Scientist: How does a nanobody grip a site that mixes acidic side chains, aromatic rings and a lysine? That is the problem posed by this KTSC domain-containing protein from Nitrosomonadales.

The target sequence is MKVKHEVISKHLLNMIPGCKVRLKRDFNESAMIFYVEISGIIKEFKISDQYLQDYTTTELFDFIKQKEVIQNSYNHRKIKISTREGYPSVSYM

The starting nanobody is QLQLVESGGGLVQAGGSMRLSCAASRNVIIIVMGWHRQAPGKQRELVAKIGGTNGHYADSVKGRFTISRDNTKNTVYLQMNSLKVEDTAVYYCAALLASSPELYWGQGTQVTVSS

Predicted structure:
Amino acid sequence: MKVKHEVISKHLLNMIPGCKVRLKRDFNESAMIFYVEISGIIKEFKISDQYLQDYTTTELFDFIKQKEVIQNSYNHRKIKISTREGYPSVSYM
Amino acid sequence: QLQLVESGGGLVQAGGSMRLSCAASRNVIIIVMGWHRQAPGKQRELVAKIGGTNGHYADSVKGRFTISRDNTKNTVYLQMNSLKVEDTAVYYCAALLASSPELYWGQGTQVTVSS
Repeated sequence: MKVKHEVISKHLLNMIPGCKVRLKRDFNESAMIFYVEISGIIKEFKISDQYLQDYTTTELFDFIKQKEVIQNSYNHRKIKISTREGYPSVSYM
Repeated sequence: QLQLVESGGGLVQAGGSMRLSCAASRNVIIIVMGWHRQAPGKQRELVAKIGGTNGHYADSVKGRFTISRDNTKNTVYLQMNSLKVEDTAVYYCAALLASSPELYWGQGTQVTVSS
């Protein structure tokens, strides 16, 4: 699990040049929060533990591209990636 | 409209093998494809799913079933070996498209395993 979190952080840094990434465990939802700071704006990128049990980090970033998560998050502070019925799901708040 | 078309079902003796196929009717970007099954009087359950290269399986079918995907044909396959009477169910194909938050479902194909 920690190796996946490191890979995810590194990929976010490559994908969004100049961002800063911090991690925090969400014990209530069994998830990891990636706080991504871009030009003074902080976005929360939460990934459930169940998602990371079911999917590789490569599959995660393919999902992010295919669902255009970065573009669709423009007006949202929080992004959650999880599973529903065993399939990937993304929501915005 | 997108359709998922299952094929390959039918009657097979216990211990036998069967291969299911599911093809999308249009060239679309499919993120994850999978197979679910519903036996009489039971809830529909996930059997297997595949995104990129990794298959995920229900415990009841591990080692007996193999899911695979041919992206050039937008087709998913379920190879079912060592079939048991308990595998008797309607098998449904499902897909998560890039363009939609909801799953698309096929109409189902009957698999019947006789003793």

Colleague: The structures and binding effects here are all computed, not measured. Numbering runs sequentially along each chain, without an antibody scheme. Initially, binder Ile31 rests against target Phe63, Gln66 and Lys67, binder Val32 and His36 meet target Tyr87, and binder Lys49 pairs with target Asp54. Each design is compared with the baseline, the best binder so far.

Scientist: Imagine changing only alanine 98 to glutamate, in CDR3. How does affinity compare?

Colleague: Predicted affinity is roughly unchanged, so alanine stays. Contact with target Gln66 goes, but the backbone hydrogen bond to target Lys67 survives.

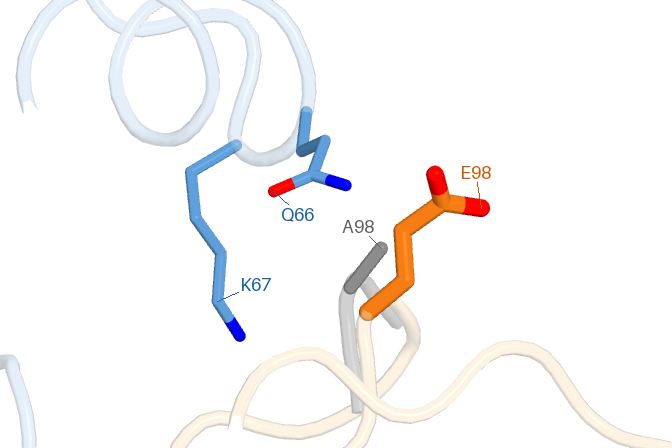
Alanine 98 to glutamate near target Gln66 and Lys67, with the old side chain gray, the new orange and target residues blue. Throughout, dashed lines are the polar contacts of just the one model drawn; the text follows the consensus of the predictions, so the two can differ.

Scientist: What does histidine 56 to arginine, in CDR2, do to binding?

Colleague: It strengthens predicted binding and enters the baseline. Histidine only grazes target Asp54. Arginine lies against it, hydrogen-bonds to its backbone and forms a salt bridge with target Glu59. A long, positive side chain seems to suit this acidic patch.

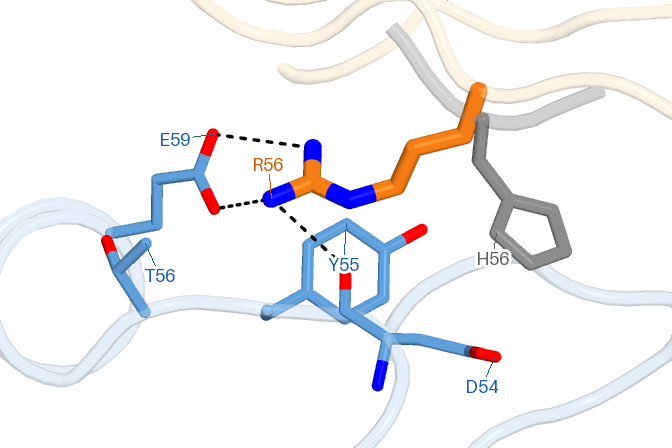
Histidine 56 to arginine near target Asp54 and Glu59.

Scientist: Is lysine 49 to phenylalanine, with alanine 98 to aspartate, an improvement?

Colleague: No, a large predicted regression. In CDR2, phenylalanine touches target Asp54 and Tyr55 but forfeits the salt bridge to Asp54 and the hydrogen bond to target Gly86. Binder Asp98 loses the backbone bond to target Lys67. Either substitution could be responsible.

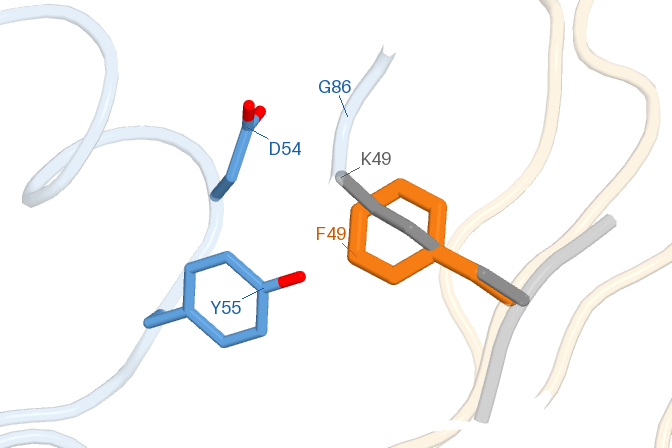
Lysine 49 to phenylalanine near target Asp54, Tyr55 and Gly86.

Scientist: How would you categorise alanine 98 to tyrosine plus leucine 103 to isoleucine?

Colleague: Affinity-reducing, as modelled. Tyrosine adds contact with target Gln66, while isoleucine, also in CDR3, keeps target Tyr87 but loses Glu85. Their effects cannot be separated.

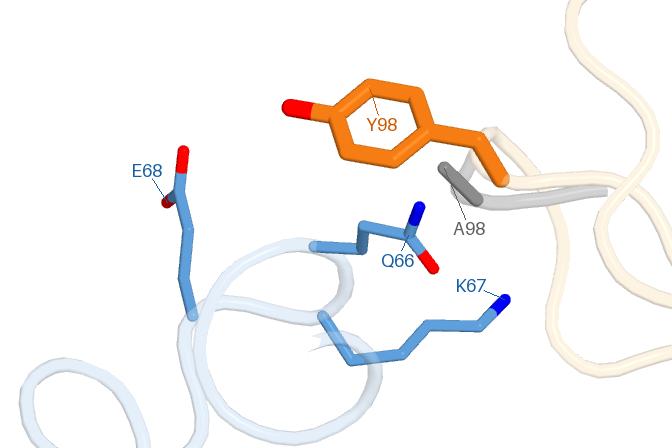
Alanine 98 to tyrosine near target Gln66, Lys67 and Glu68.

Scientist: Suppose we change threonine 53 to glycine and proline 101 to aspartate?

Colleague: Predicted affinity is higher, and both carry forward. Binder Gly53 makes a backbone hydrogen bond to target Glu59, where threonine has no lasting contact. Binder Asp101 forms a salt bridge with target Lys67, which proline only brushes. The pair wins although binder Arg56 loses its salt bridge.

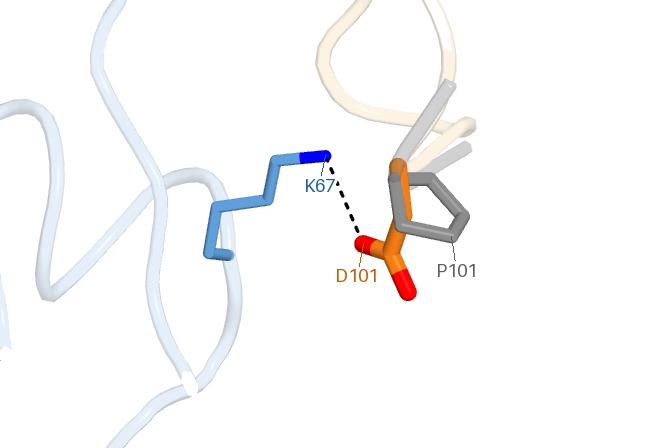
Proline 101 to aspartate near target Lys67.

Scientist: What does isoleucine 31 to glutamate do, in CDR1?

Colleague: It greatly weakens predicted binding. No reliable bound arrangement emerges, so I can only infer that a charge is a poor replacement for hydrocarbon against target Phe63.

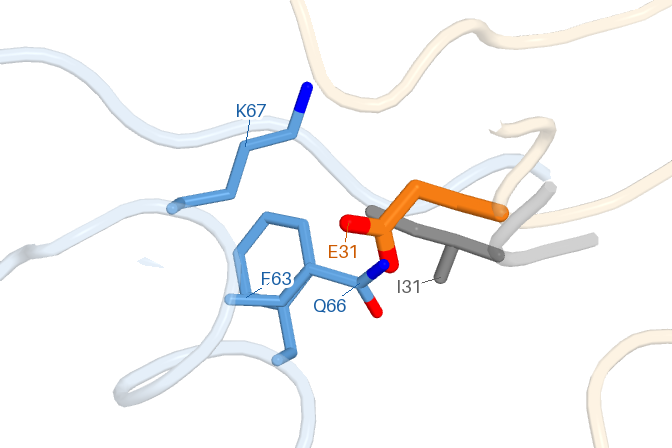
Isoleucine 31 to glutamate near target Phe63, Gln66 and Lys67.

Scientist: Does glycine 51 to arginine, with leucine 103 to phenylalanine, improve binding?

Colleague: No, the prediction is a regression. In CDR2, glycine scarcely reaches the target, whereas arginine meets its Tyr55, Glu59, Phe63 and Gln66. Phenylalanine adds target Arg84 and Glu85. Binder Gly53 loses its hydrogen bond, but the contacts do not clearly explain the decline.

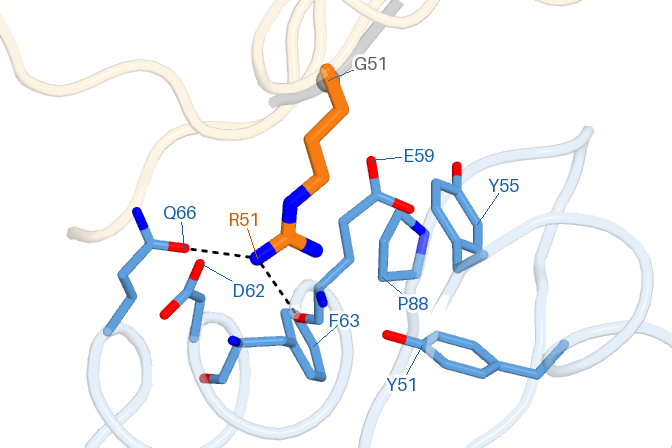
Glycine 51 to arginine near target Tyr55, Glu59, Phe63 and Gln66.

Scientist: Where does valine 32 to lysine fall?

Colleague: It is predicted to reduce affinity. Both CDR1 side chains touch target Tyr55, Tyr87 and Pro88, while contacts elsewhere rearrange. Placing a charge among those rings may be costly.

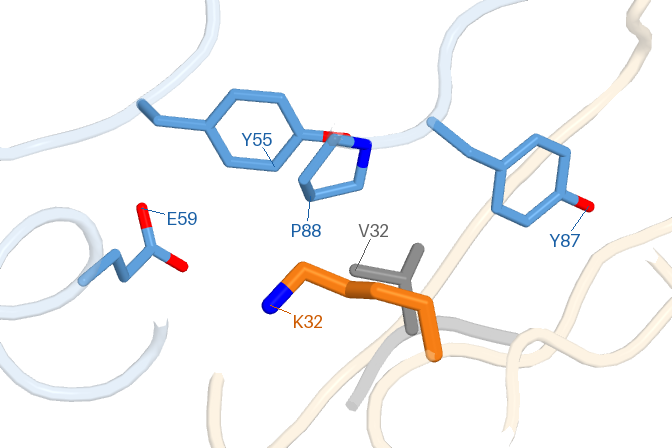
Valine 32 to lysine near target Tyr55, Tyr87 and Pro88.

Scientist: Picture the baseline with just glycine 51 to tyrosine. How does it compare?

Colleague: It has higher predicted affinity and becomes the baseline. Tyrosine lies against target Tyr55, Glu59 and Asp62, hydrogen-bonding to Asp62 and the backbones of Glu59 and Phe63. It appears to fill space that glycine leaves empty while finding polar partners along the helix.

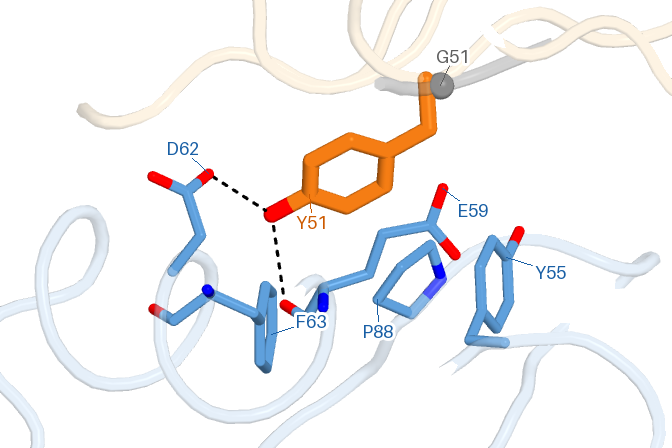
Glycine 51 to tyrosine near target Tyr55, Glu59, Asp62 and Phe63.

Scientist: What is the effect of leucine 103 to tyrosine?

Colleague: Computed binding weakens. Tyrosine trades contact with target Glu85 for Arg84 and adds hydrogen bonds to the target backbone at Arg84, Tyr87 and Pro88. Those apparent gains leave the result unexplained.

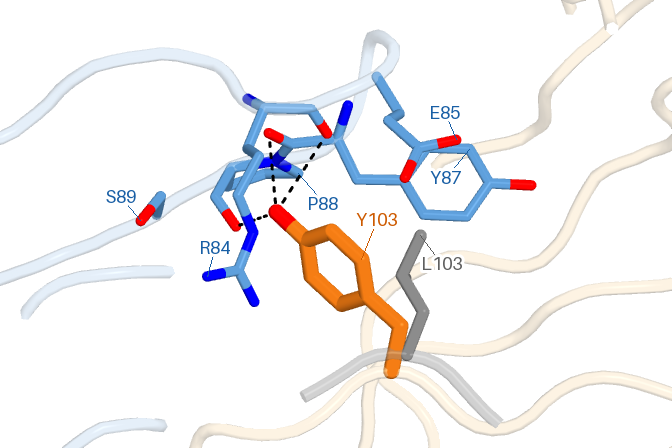
Leucine 103 to tyrosine near target Arg84, Glu85, Tyr87 and Pro88.

Scientist: Is tyrosine 51 to leucine an improvement?

Colleague: No, a predicted step back. Leucine still touches target Tyr55 and Glu59 but loses Asp62 and tyrosine's hydrogen bonds. Hydrophobic contact alone seems insufficient.

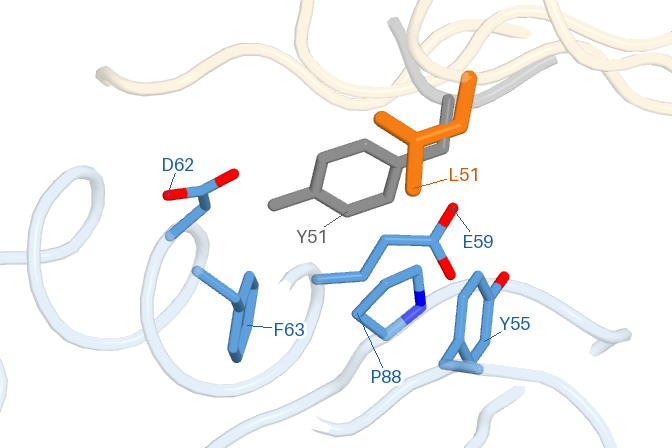
Tyrosine 51 to leucine near target Tyr55, Glu59 and Asp62.

Scientist: How would you class tyrosine 51 to phenylalanine with leucine 97 to phenylalanine?

Colleague: Affinity-reducing, by prediction. Binder Phe51 stays against the helix without the hydrogen bonds, and either residue at binder position 97 only skims target Lys67. The missing hydroxyl is a plausible cause, though not isolated, and binder Lys49 also loses its salt bridge.

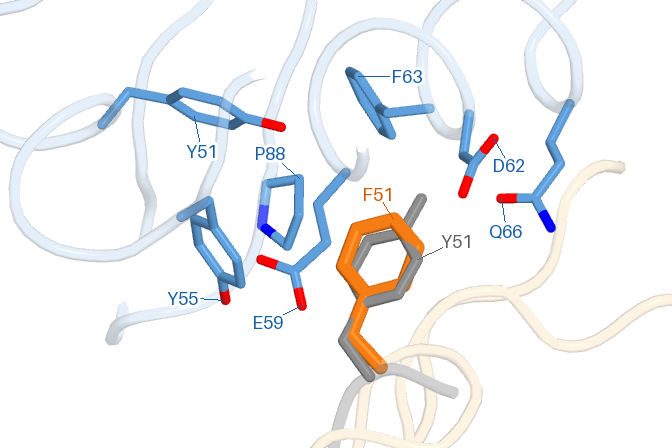
Tyrosine 51 to phenylalanine near target Tyr55, Glu59, Asp62 and Phe63.

Scientist: How does a design with arginine 56 to histidine and alanine 98 to glutamate compare?

Colleague: Its expected affinity is lower. Histidine replaces the salt bridge to target Glu59 with a hydrogen bond, while glutamate keeps the backbone bond to target Lys67. The earlier single substitutions point to losing arginine as the likelier cause.

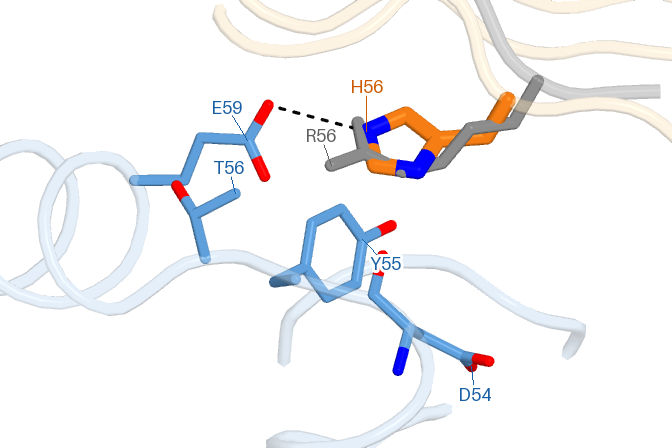
Arginine 56 to histidine near target Asp54, Tyr55 and Glu59.

Scientist: What do valine 32 to leucine and tyrosine 51 to arginine do together?

Colleague: They sharply weaken modelled binding. Leucine adds contact with target Tyr55. Arginine forms a salt bridge with target Asp62 but loses Tyr55 and the hydrogen bonds to the helix backbone. This design alone cannot divide the blame.

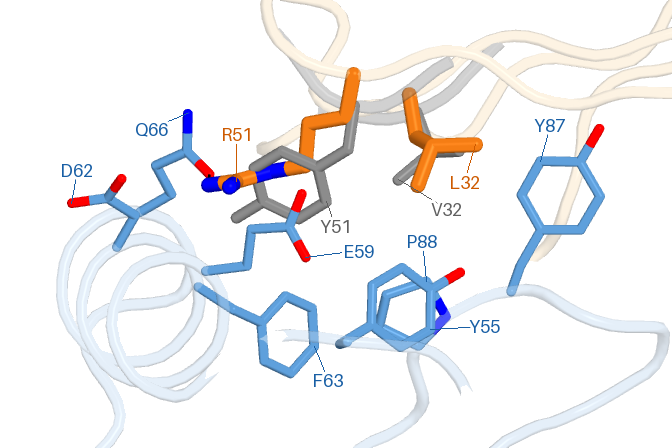
Tyrosine 51 to arginine and valine 32 to leucine near target Tyr55, Asp62, Tyr87 and Pro88.

Scientist: Does isoleucine 31 to phenylalanine improve matters?

Colleague: No, predicted binding is far worse. The ring meets the same target residues, Phe63, Gln66 and Lys67, but binder Tyr51 and Arg56 lose some packing. The extra bulk may disturb the surrounding fit.

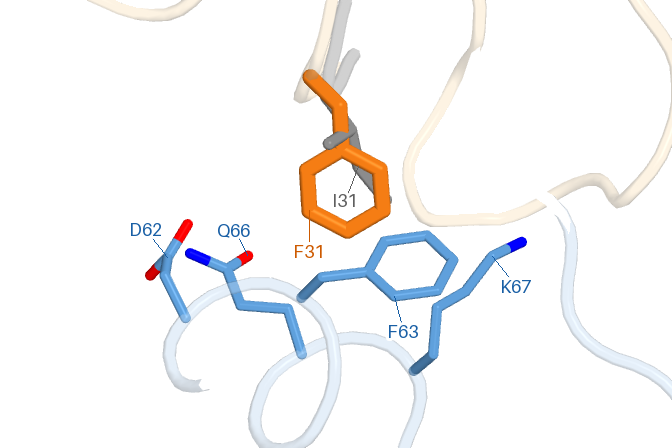
Isoleucine 31 to phenylalanine near target Phe63, Gln66 and Lys67.

Scientist: Which category fits aspartate 101 to valine?

Colleague: Affinity-neutral in the predictions, so aspartate stays. Valine loses the salt bridge to target Lys67 at no apparent cost. The earlier paired gain may therefore owe more to binder Gly53 or to removing proline.

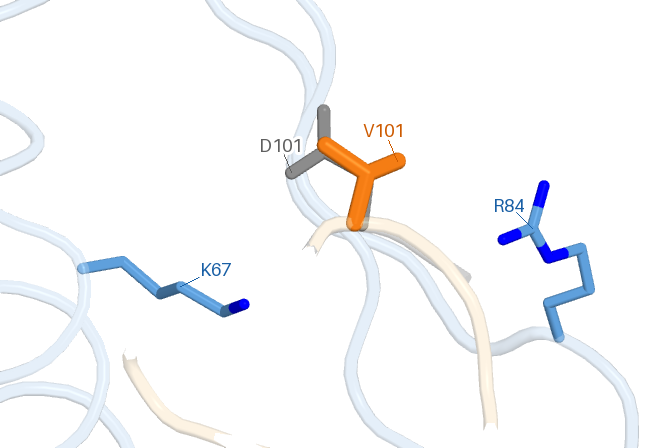
Aspartate 101 to valine near target Lys67 and Arg84.

Scientist: Imagine tyrosine 51 to arginine alone. How does affinity compare?

Colleague: It is predicted to be lower. Arginine keeps target Tyr55 and Glu59 and bonds to Gln66, but loses the hydrogen bonds to Asp62 and Phe63. The drop is smaller than with binder Leu32 alongside, suggesting that leucine adds a penalty in that pairing.

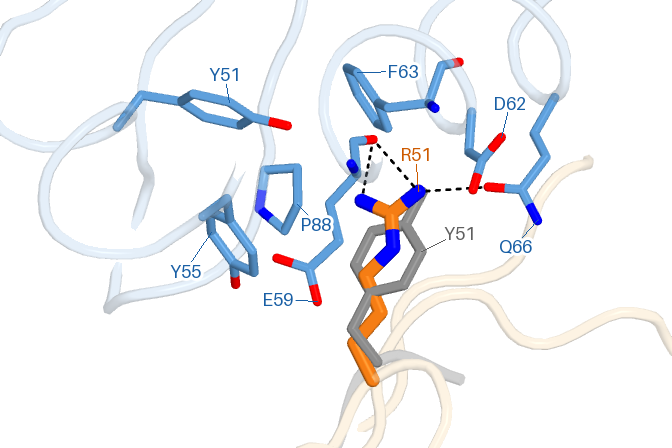
Tyrosine 51 to arginine near target Tyr55, Glu59, Asp62, Phe63 and Gln66.

Scientist: Which design is best overall?

Colleague: The one combining glycine 51 to tyrosine, threonine 53 to glycine, histidine 56 to arginine and proline 101 to aspartate. Its predicted binding is far better than the start's, and its interface is modelled with confidence.

Its sequence is QLQLVESGGGLVQAGGSMRLSCAASRNVIIIVMGWHRQAPGKQRELVAKIYGGNGRYADSVKGRFTISRDNTKNTVYLQMNSLKVEDTAVYYCAALLASSDELYWGQGTQVTVSS

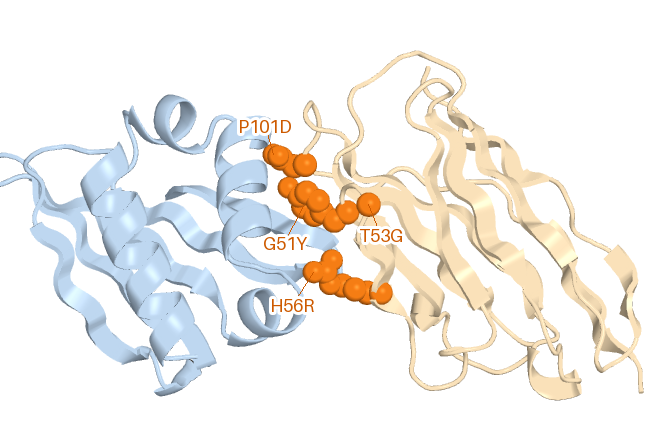
The final complex, with the target pale blue, the binder pale orange and side chains that differ from the start as orange spheres.

Scientist: So what does this target want from a binder?

Colleague: The predictions favor positive side chains facing target Asp54 and Glu59: binder Arg56 and, less certainly, Lys49. At binder position 51 they favor tyrosine, whose ring and hydrogen bonding seem to suit the helix better than glycine, leucine or arginine.

They also favor modest hydrophobic residues, with binder Ile31 against target Phe63, and binder Val32 and Leu103 against target Tyr87. Binder Gly34 and His36 hydrogen-bond to that tyrosine too, though neither is varied. Near target Lys67 there is more freedom, since binder position 98 tolerates glutamate and 101 tolerates valine.

The predictions argue against glutamate or phenylalanine at binder position 31, lysine at 32 and tyrosine at 103, and against assuming that extra contacts mean a better fit.